Target: RNA 2',3'-cyclic phosphodiesterase from Candidatus Altarchaeales.

Target sequence: MRAFISINSPANISIDFNELAGVKFKAVDNKNIHLTLKFLGEITPKDAEEISNALNFIENGKKFKISLKGISAFPNENYIRVLWIGVAEGNKELCELQKMTDTALKFKFPNEKDFVPHLTIARLKYANNKASLKTFIEKYKNFEFLEFTAEKVSLMKSELRKEGPIYSEIKNFLLKN

Starting minibinder sequence: LLTAREQVTLFLERAVAKGFIPAPDSEDLSSFGPDNPKDEDAPLADTPRGFFRLMVKYAQTPEQRAFYRREYREFLRN

Predicted complex (target, then binder):
């Protein structure tokens, strides 16, 4: 099974993609928007059990506030493949949580290099109107989309369907008050 | 000591210099990298390591793929 570790958004995020005239892209469905802490790739059911046991430390962590702010580009603004929303408040806590997750899973998975908390909203194919893309990014560069409390970290399963990926929770780890 | 994002940036600059992807200020409308990756690969596209893997996988010519593999190997060595 294909798996990843994430914090899911509790609410939909409204983005007017009609502003991207002359850009061919695939928007991420709101049901699939999430903060990925670690991508695990292909794992067995035995791997999922071992991973779940290694992640129990998460339940000793406290809930923290996350603020989703600003649209930016990956890899960079000159070579845009992905548009994502960044994290302002909660960025430090997410980075610390990811580092602890890397350490707990070191028995099977490499550390992530240069982790940046984000929510992917669109994947670009090409743009024949780079001005509209630049204008869109600038308009939303400091826009505040959502604030919520991180209450749960999830080990997720990803299944590819005709309509796109379907995500389901293998195990949840609840943060403390 | 380069961060993973700095290594991706330098990789892209070298790929432009070789003519494998369009320059950033070009009016070339062609995309670079995967035009339509499978959804199973989508979570890899938004990390430096995943980005290199997808550039290799969806390279358009054997020459491009060989170059992308060399750059990916160098990235992993750091």
């Amino acid at each position: 099974m294909r798996a990843f570790i994430s914090i899911n958004s509790p609410a939909n995020i409204s983005i007017d993609f009609n502003e991207l005239a002359g850009v061919k892209f695939k928007a991420v469905d709101n049901k699939n928007i999430h903060l990925t802490l670690k991508f695990l790739g292909e794992i067995t059911p035995k791997d999922a059990e071992e991973i779940s046991n290694a992640l129990n430390f998460i339940e000793n962590g406290k809930k923290f506030k996350i603020s989703l702010k600003g649209i930016s580009a990956f890899p960079n603004e000159n070579y845009i493949r992905v548009l994502w929303i960044g994290v302002a408040e909660g960025n430090k806590e997410l980075c610390e949580l990811q580092k602890m997750t890397d350490t707990a899973l070191k028995f099977k998975f490499p550390n992530e290099k240069d982790f940046v908390p984000h929510l992917t909203i669109a994947r670009l194919k090409y743009a024949n109107n780079k001005a509209s893309l630049k204008t869109f990014i600038e308009k939303y560069k400091n826009f505040e989309f959502l604030e919520f409390t991180a209450e749960k970290v999830s080990l997720m399963k990803s299944e590819l369907r005709k309509e796109g990926p379907i995500y389901s929770e293998i195990k949840n780890f609840l943060l403390k008050n | 000591l380069l961060t993973a994002r700095e290594q991706v940036t330098l990789f892209l600059e070298r790929a432009v210099a070789k003519g494998f992807i369009p320059a950033p200020d070009s009016e070339d409308l062609s995309s670079f990298g995967p035009d339509n990756p499978k959804d199973e690969d989508a979570p890899l596209a938004d990390t430096p390591r995943g980005f290199f893997r997808l550039m290799v996988k969806y390279a358009q010519t054997p020459e491009q793929r060989a170059f992308y593999r060399r750059e990916y190997r160098e990235f992993l060595r750091n």

Every structure and binding outcome described here was predicted by computation rather than measured.

## Trial 1: D28W+S30W

Binder loop residues D28 and S30 had no stable contact with the target. Replacing both with tryptophan was predicted to strengthen binding, and this variant became the working design. W28 rested against target N128, while W30 lay against target R81 and hydrogen-bonded to it through its own backbone. The large rings probably buried surface that the smaller side chains had left exposed, though their separate shares are unknown.

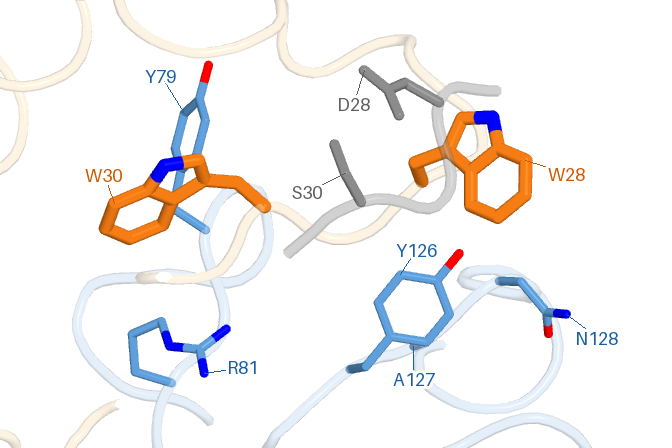
D28W+S30W near target Y79, R81 and N128, with old side chains in gray, new ones in orange and target residues in blue. Each close-up shows one of several predicted models, with close polar atoms joined by dashes; the text goes by what most predictions agree on, which may be fewer bonds.

## Trial 2: F32I+N78S

Binder loop residue F32 leaned on target R81, and the backbone of the binder's terminal N78 hydrogen-bonded to target K113. The pair of mutations was predicted to weaken binding and was dropped. I32 and S78 kept the same partners, but binder W30 no longer packed against target R81. An aromatic ring at position 32 may help organize the loop around that arginine.

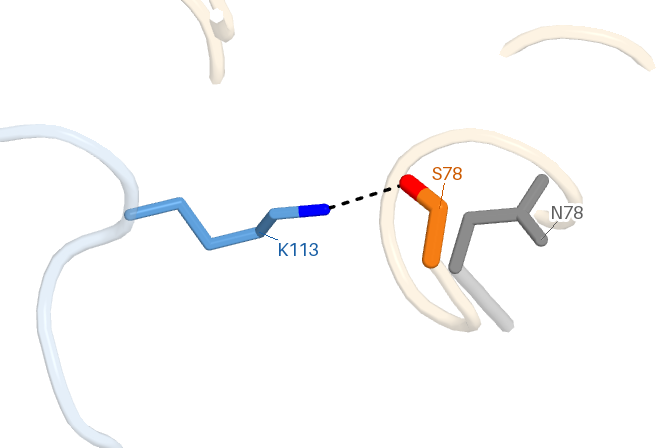
Binder N78S beside target K113.

## Trial 3: Q7F+E27W

Binder Q7, in helix 1, only grazed target K113, and loop residue E27 had marginal contact with target A127, N128 and K130. These mutations were predicted to impair binding severely, so the working design stood. The variant could not be placed reliably on the target, leaving no contacts to explain the result.

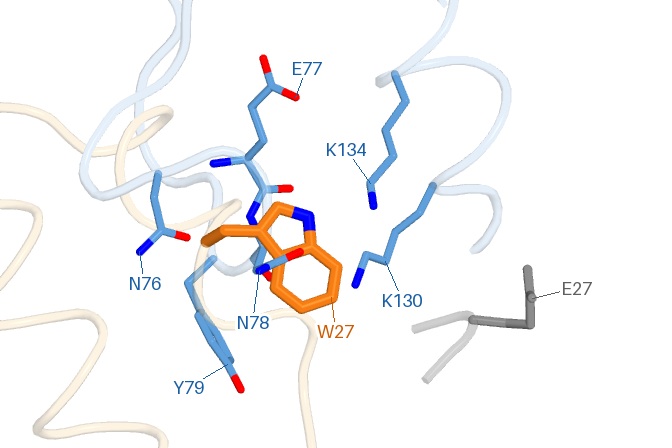
E27W laid onto the working design's pose, near target N78, Y79, K130 and K134.

## Trial 4: L2R

L2, near the binder's amino terminus, brushed target D114. Arginine here was predicted to weaken binding and was not kept. It formed neither a salt bridge with that aspartate nor any other lasting target contact. The contacts do not explain the decline.

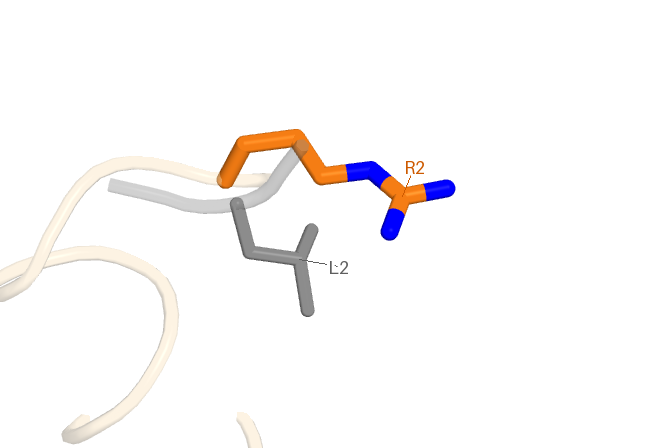
Binder L2R, with no target residue near enough to draw.

## Trial 5: R5Q+L29N+N36A

R5, in binder helix 1, touched target F74 and hydrogen-bonded to the backbone of target A73 and P75. In the binder loop, L29 sat against target I80, L124 and A127, while N36 scarcely reached target K125. Together the mutations were predicted to improve binding, and all three entered the working design.

Q5 retained the contacts with target F74 and P75, and A36 had no stable partner. N29 hydrogen-bonded to the backbone of target I80 and touched target L133, while binder E27 gained a main-chain hydrogen bond with target K130. An amide can satisfy backbone polar groups as leucine cannot, which may have helped, but L29N was not tested alone.

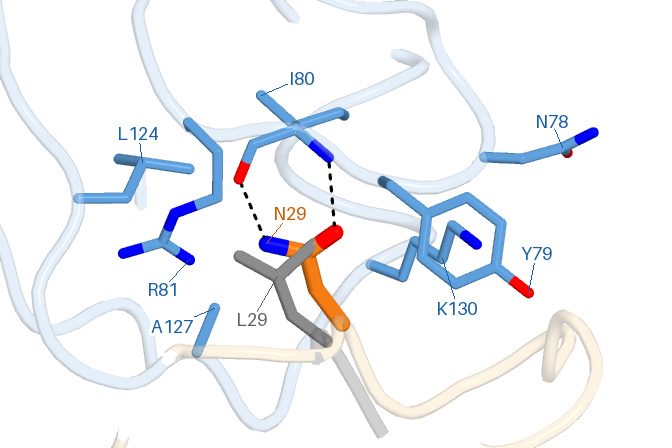
L29N among target I80, L124, A127 and K130.

## Trial 6: W28D+W30N+S31L

In the binder loop, W28 contacted target N128, W30 covered target Y79 and R81, and S31 hydrogen-bonded to the backbone of target K125. The combination was predicted to impair binding and was set aside. D28 had no lasting contact, N30 made only faint ones, and binder N29 lost its hold on target I80. L31 settled against target Y79 and R81, but apparently could not make up for the lost rings and hydrogen bonds.

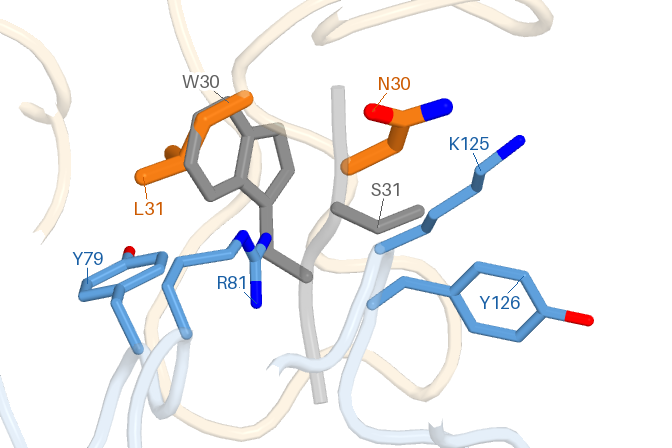
W30N+S31L near target Y79, R81, K125 and Y126.

## Trial 7: A23S

Binder loop residue A23 made only glancing contact with target Y79. The mutation was predicted to strengthen binding and joined the working design. S23 remained at the fringe of target Y79 and K130, so the contacts offer no clear reason. Its hydroxyl might favor the bound shape of the loop.

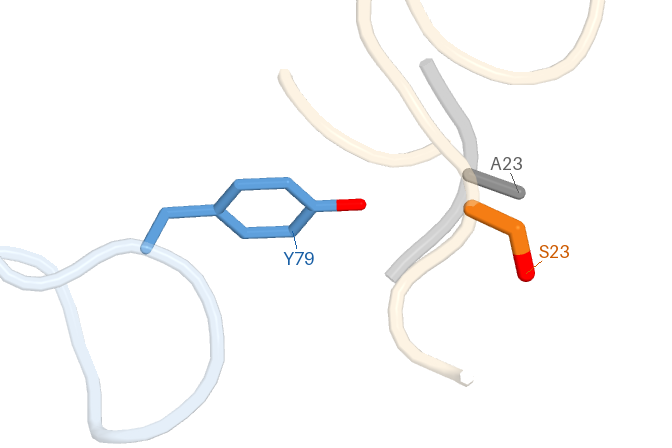
A23S beside target Y79.

## Trial 8: E40D

E40, in binder helix 2, hydrogen-bonded through its backbone to target R2. Shortening it to aspartate was predicted to weaken binding, so glutamate stayed. D40 preserved that bond and the negative charge, although elsewhere binder Q7 lost a hydrogen bond to target K113. The local contacts do not account for the result; aspartate's lower tendency to form helices is one possibility.

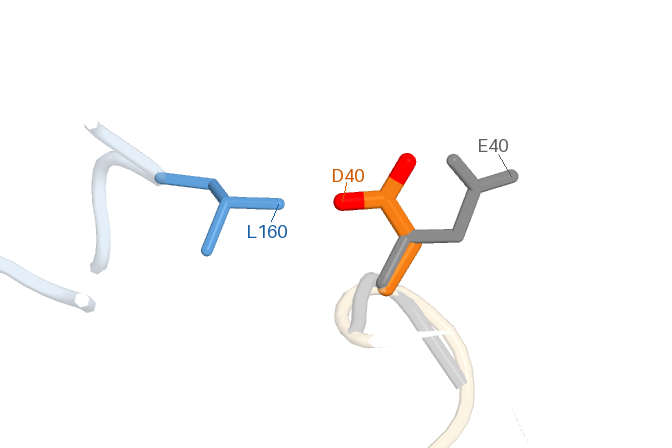
E40D near target L160.

## Trial 9: P37Y

The backbone of P37, in the binder loop leading into helix 2, hydrogen-bonded to target K125. Tyrosine was predicted to impair binding greatly and was rejected. Y37 lost that bond and only skimmed target R81 and K125. Binder Q7 also lost its bond to target K113, and binder F51 its contact with target R81. Proline's rigid ring probably held the backbone in a shape suited to the target.

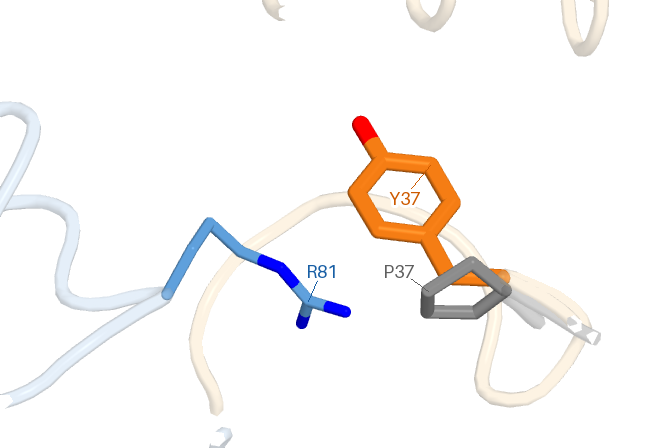
P37Y beside target R81.

## Trial 10: S26D+D39K+R49H

The backbone of binder loop residue S26 hydrogen-bonded to target K130, and D39 in helix 2 formed salt bridges with target K26 and K125. Binder R49, in helix 3, touched target P110 and hydrogen-bonded to the backbone of target N111. This set was predicted to weaken binding sharply and was discarded.

D26 and H49 made only faint contacts. K39 reached target L160 and the backbone of target K162, but the salt bridges were gone. A positive charge beside the target's lysines was probably unfavorable, though all three positions lost interactions.

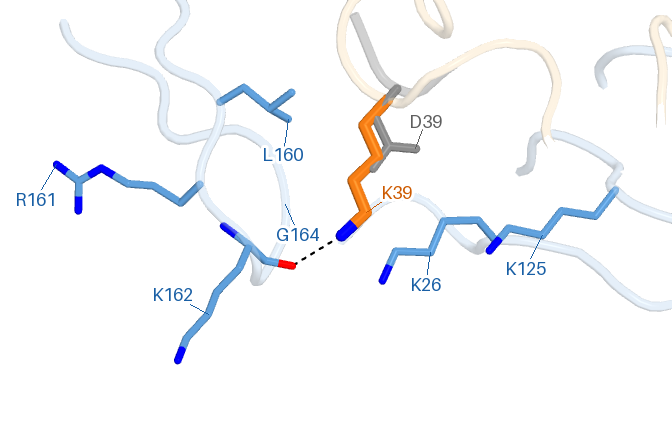
D39K near target K26, K125, L160 and K162.

## Trial 11: A42P+D46E

In binder helix 2, A42 lay against target R123 and hydrogen-bonded to it through its backbone. Binder D46 formed a salt bridge with the same arginine and a hydrogen bond with target T120. The two mutations were predicted to impair binding greatly, and neither was retained.

P42 still touched target R123 but lacked the backbone bond. E46 kept the aspartate's partners and added target V82 and H118, while the binder loop lost contacts with target N128, N129 and K130. The proline, the longer acid or both may have disturbed how the binder sat, despite the richer contacts at position 46.

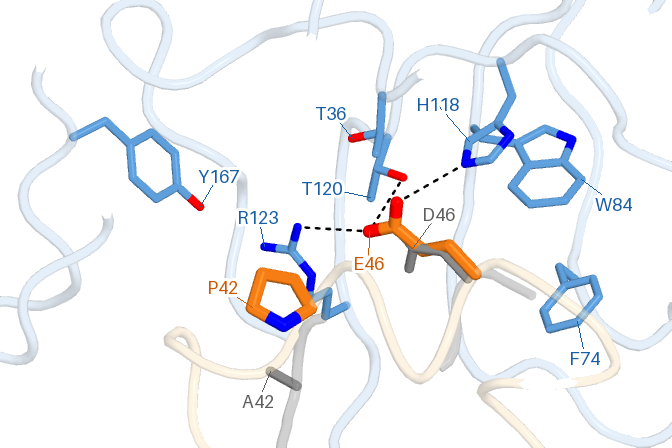
A42P+D46E near target W84, H118, T120 and R123.

## Trial 12: D39E

Binder D39 paired with target K26 and K125. Lengthening it by one methylene group was predicted to weaken binding, and the working design kept aspartate. E39 maintained the salt bridges and touched target L160, but packing was lost between binder W28, N29 and A42 and target N129, N128 and R123, respectively. Side-chain length therefore seemed to matter even with the charge preserved.

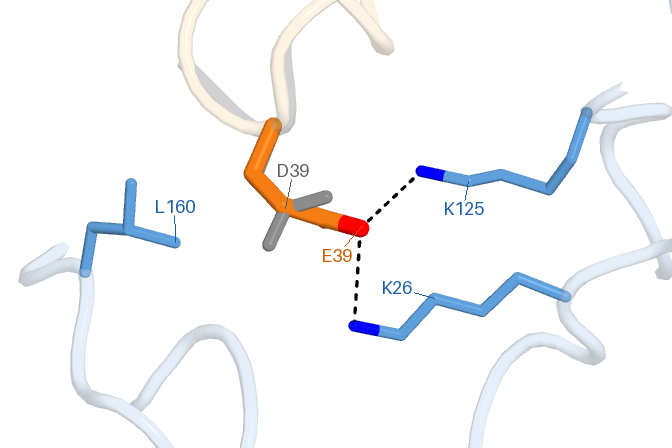
D39E with target K26, K125 and L160.

## Trial 13: P24D+D39W

Binder loop residue P24 nestled against target N78 and Y79, with its backbone hydrogen-bonded to target K130. Binder D39 bridged target K26 and K125. Changing both was predicted to weaken binding substantially, and the variant was dropped.

The binder shifted on the target, D24 had no stable contact, and nearby loop residues lost backbone bonds to target Y79 and K130. W39 lay along target K26, R123 and K125 but could not pair with their charges. Losing the proline's packing, the salt bridges or both probably loosened the fit.

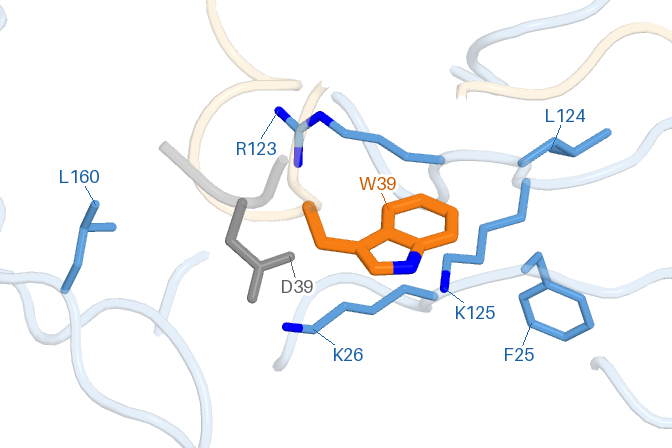
D39W among target K26, R123, K125 and L160.

## Trial 14: P34F+D39A+L44Q

Binder loop residue P34 lightly touched target Y126. In binder helix 2, D39 paired with target K26 and K125, and L44 rested on target F39. The triple mutation was predicted to impair binding severely and was not carried forward. F34 only grazed target R81, A39 touched target L160, and Q44 stayed against target F39. The missing salt bridges are a plausible cause, although the other two mutations may have contributed.

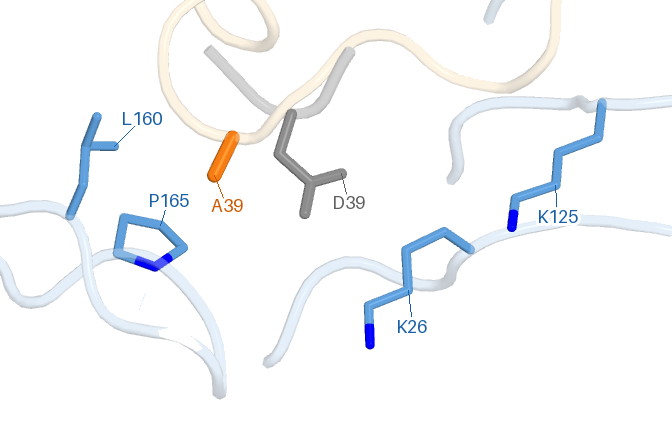
D39A near target K26, K125, L160 and P165.

## Trial 15: P34M+D46N

Binder P34 sat just within reach of target Y126, while binder D46 engaged target T120 and R123. This pair was predicted to weaken binding greatly, leaving the working design unchanged. M34 found no stable partner, and N46 made only loose contacts, without the hydrogen bond or salt bridge. Binder A42 also let go of target R123. Removing the charge at position 46 likely loosened helix 2 from its site.

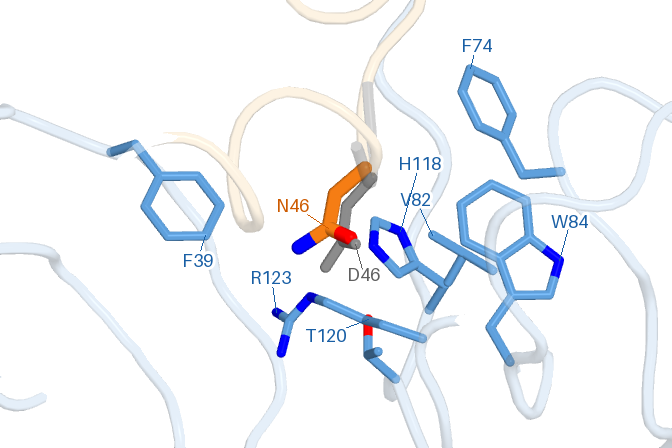
D46N among target F39, W84, H118, T120 and R123.

## Trial 16: N29G+S31V+P37D

In the binder loop, N29 hydrogen-bonded to the backbone of target I80 and N128, S31 touched target Y126, and the P37 backbone bonded to target K125. The mutations were predicted to impair binding by a wide margin and were discarded. G29 and D37 kept only marginal contacts, and V31 had none that lasted. Adding glycine and removing proline probably made the loop more flexible while also costing it hydrogen bonds.

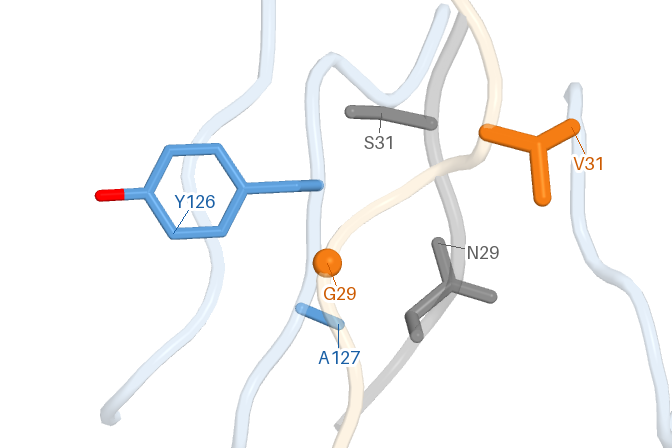
N29G+S31V near target Y126 and A127, with the working design laid onto the variant's pose.

## Trial 17: N29D+W30N+A45L

Binder N29 contacted target I80, N128 and L133, and its neighbor W30 lay over target Y79 and R81. A45, in binder helix 2, had slight contact with target F74, V82 and R123. Replacing all three was predicted to weaken binding, so none of the changes was kept.

D29 formed salt bridges with target R81 and K130 but lacked the bond to the backbone of target I80. N30 hardly reached the target, and L45 leaned on target R123. The new charge pairs and leucine contact apparently did not compensate for the lost amide bond and aromatic packing.

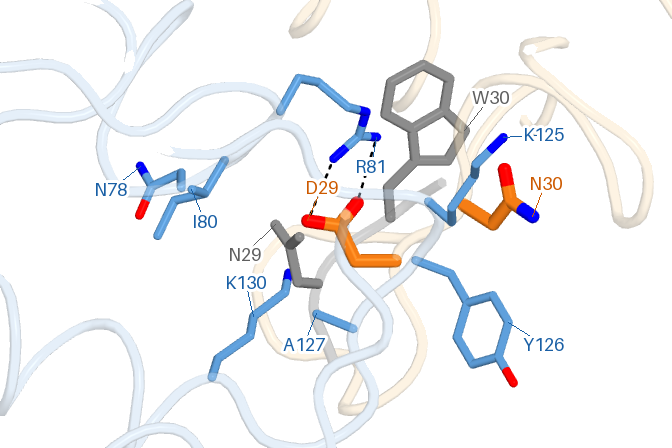
N29D+W30N near target I80, R81, K125 and K130.

## Trial 18: D46N

Binder D46 hydrogen-bonded to target T120 and formed a salt bridge with target R123. On its own, the change to asparagine was predicted to impair binding severely, and it was rejected. N46 held no stable contact, the binder moved, and the backbones of binder E40 and A42 lost their bonds to target R2 and R123, respectively. Since asparagine is nearly the size of aspartate, the charged carboxylate was probably what anchored helix 2.

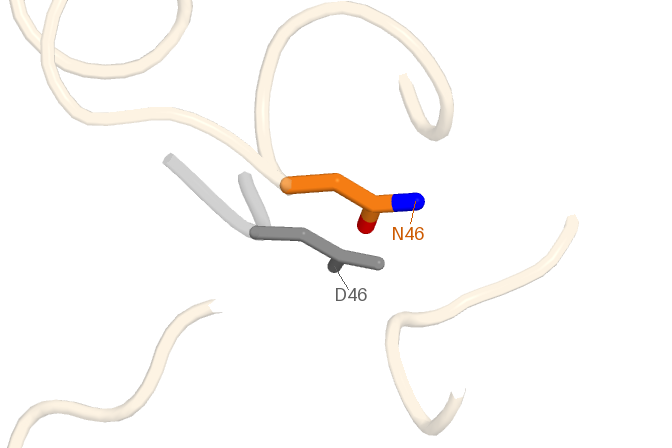
D46N with the working design laid onto the variant's pose and no target residue near enough to draw.

## The overall best design

The best design was the one from trial 7, carrying R5Q+A23S+D28W+L29N+S30W+N36A. Together these mutations were predicted to strengthen binding greatly over the starting design, and the interface was modelled with confidence.

Final sequence: LLTAQEQVTLFLERAVAKGFIPSPDSEWNWSFGPDAPKDEDAPLADTPRGFFRLMVKYAQTPEQRAFYRREYREFLRN

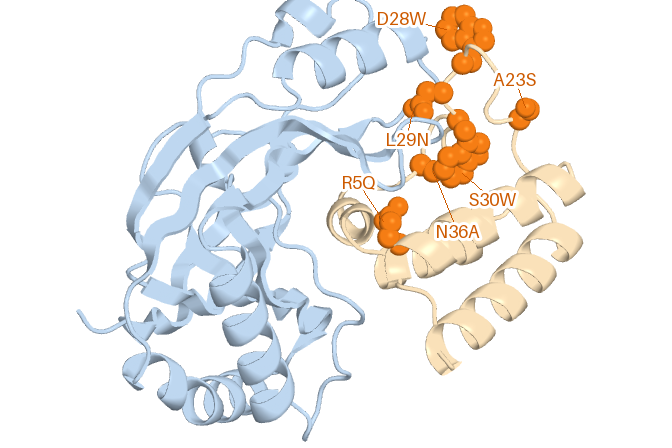
The whole final complex, with the target in pale blue, the binder in pale orange and the side chains that differ from the start as orange spheres.

## What the target wants from a binder

The predictions favored short acidic side chains at two positions in binder helix 2: D46 facing target T120 and R123, and D39 between target K26 and K125. Single mutations argued against neutralizing position 46 or lengthening position 39, and every combination that replaced either aspartate fared much worse. Nearby, binder P37 and E40 were preferred even though they bonded through their backbones, probably because they supported the local shape.

In the long binder loop, the predictions favored large aromatics at positions 28 and 30, with W28 against target N128 and N129 and W30 against target Y79 and R81. Between them, a small neutral amide, N29, bonded to the backbone of target I80. These preferences came from combined mutations, whereas serine at binder position 23 helped on its own. Nonpolar packing completed the modelled interface, though it was not tested residue by residue: binder L12, I21 and P24 on target Y79, binder F32 on target R81, binder P43 and L44 on target F39, and binder P48 and F51 on target F74.

The predictions argued against removing the acidic anchors, trading the loop tryptophans for small polar residues, or replacing the prolines at binder positions 24 and 37. They also cautioned against judging a mutation by its own contacts, since several variants gained interactions locally while losing them elsewhere and were predicted to bind more weakly.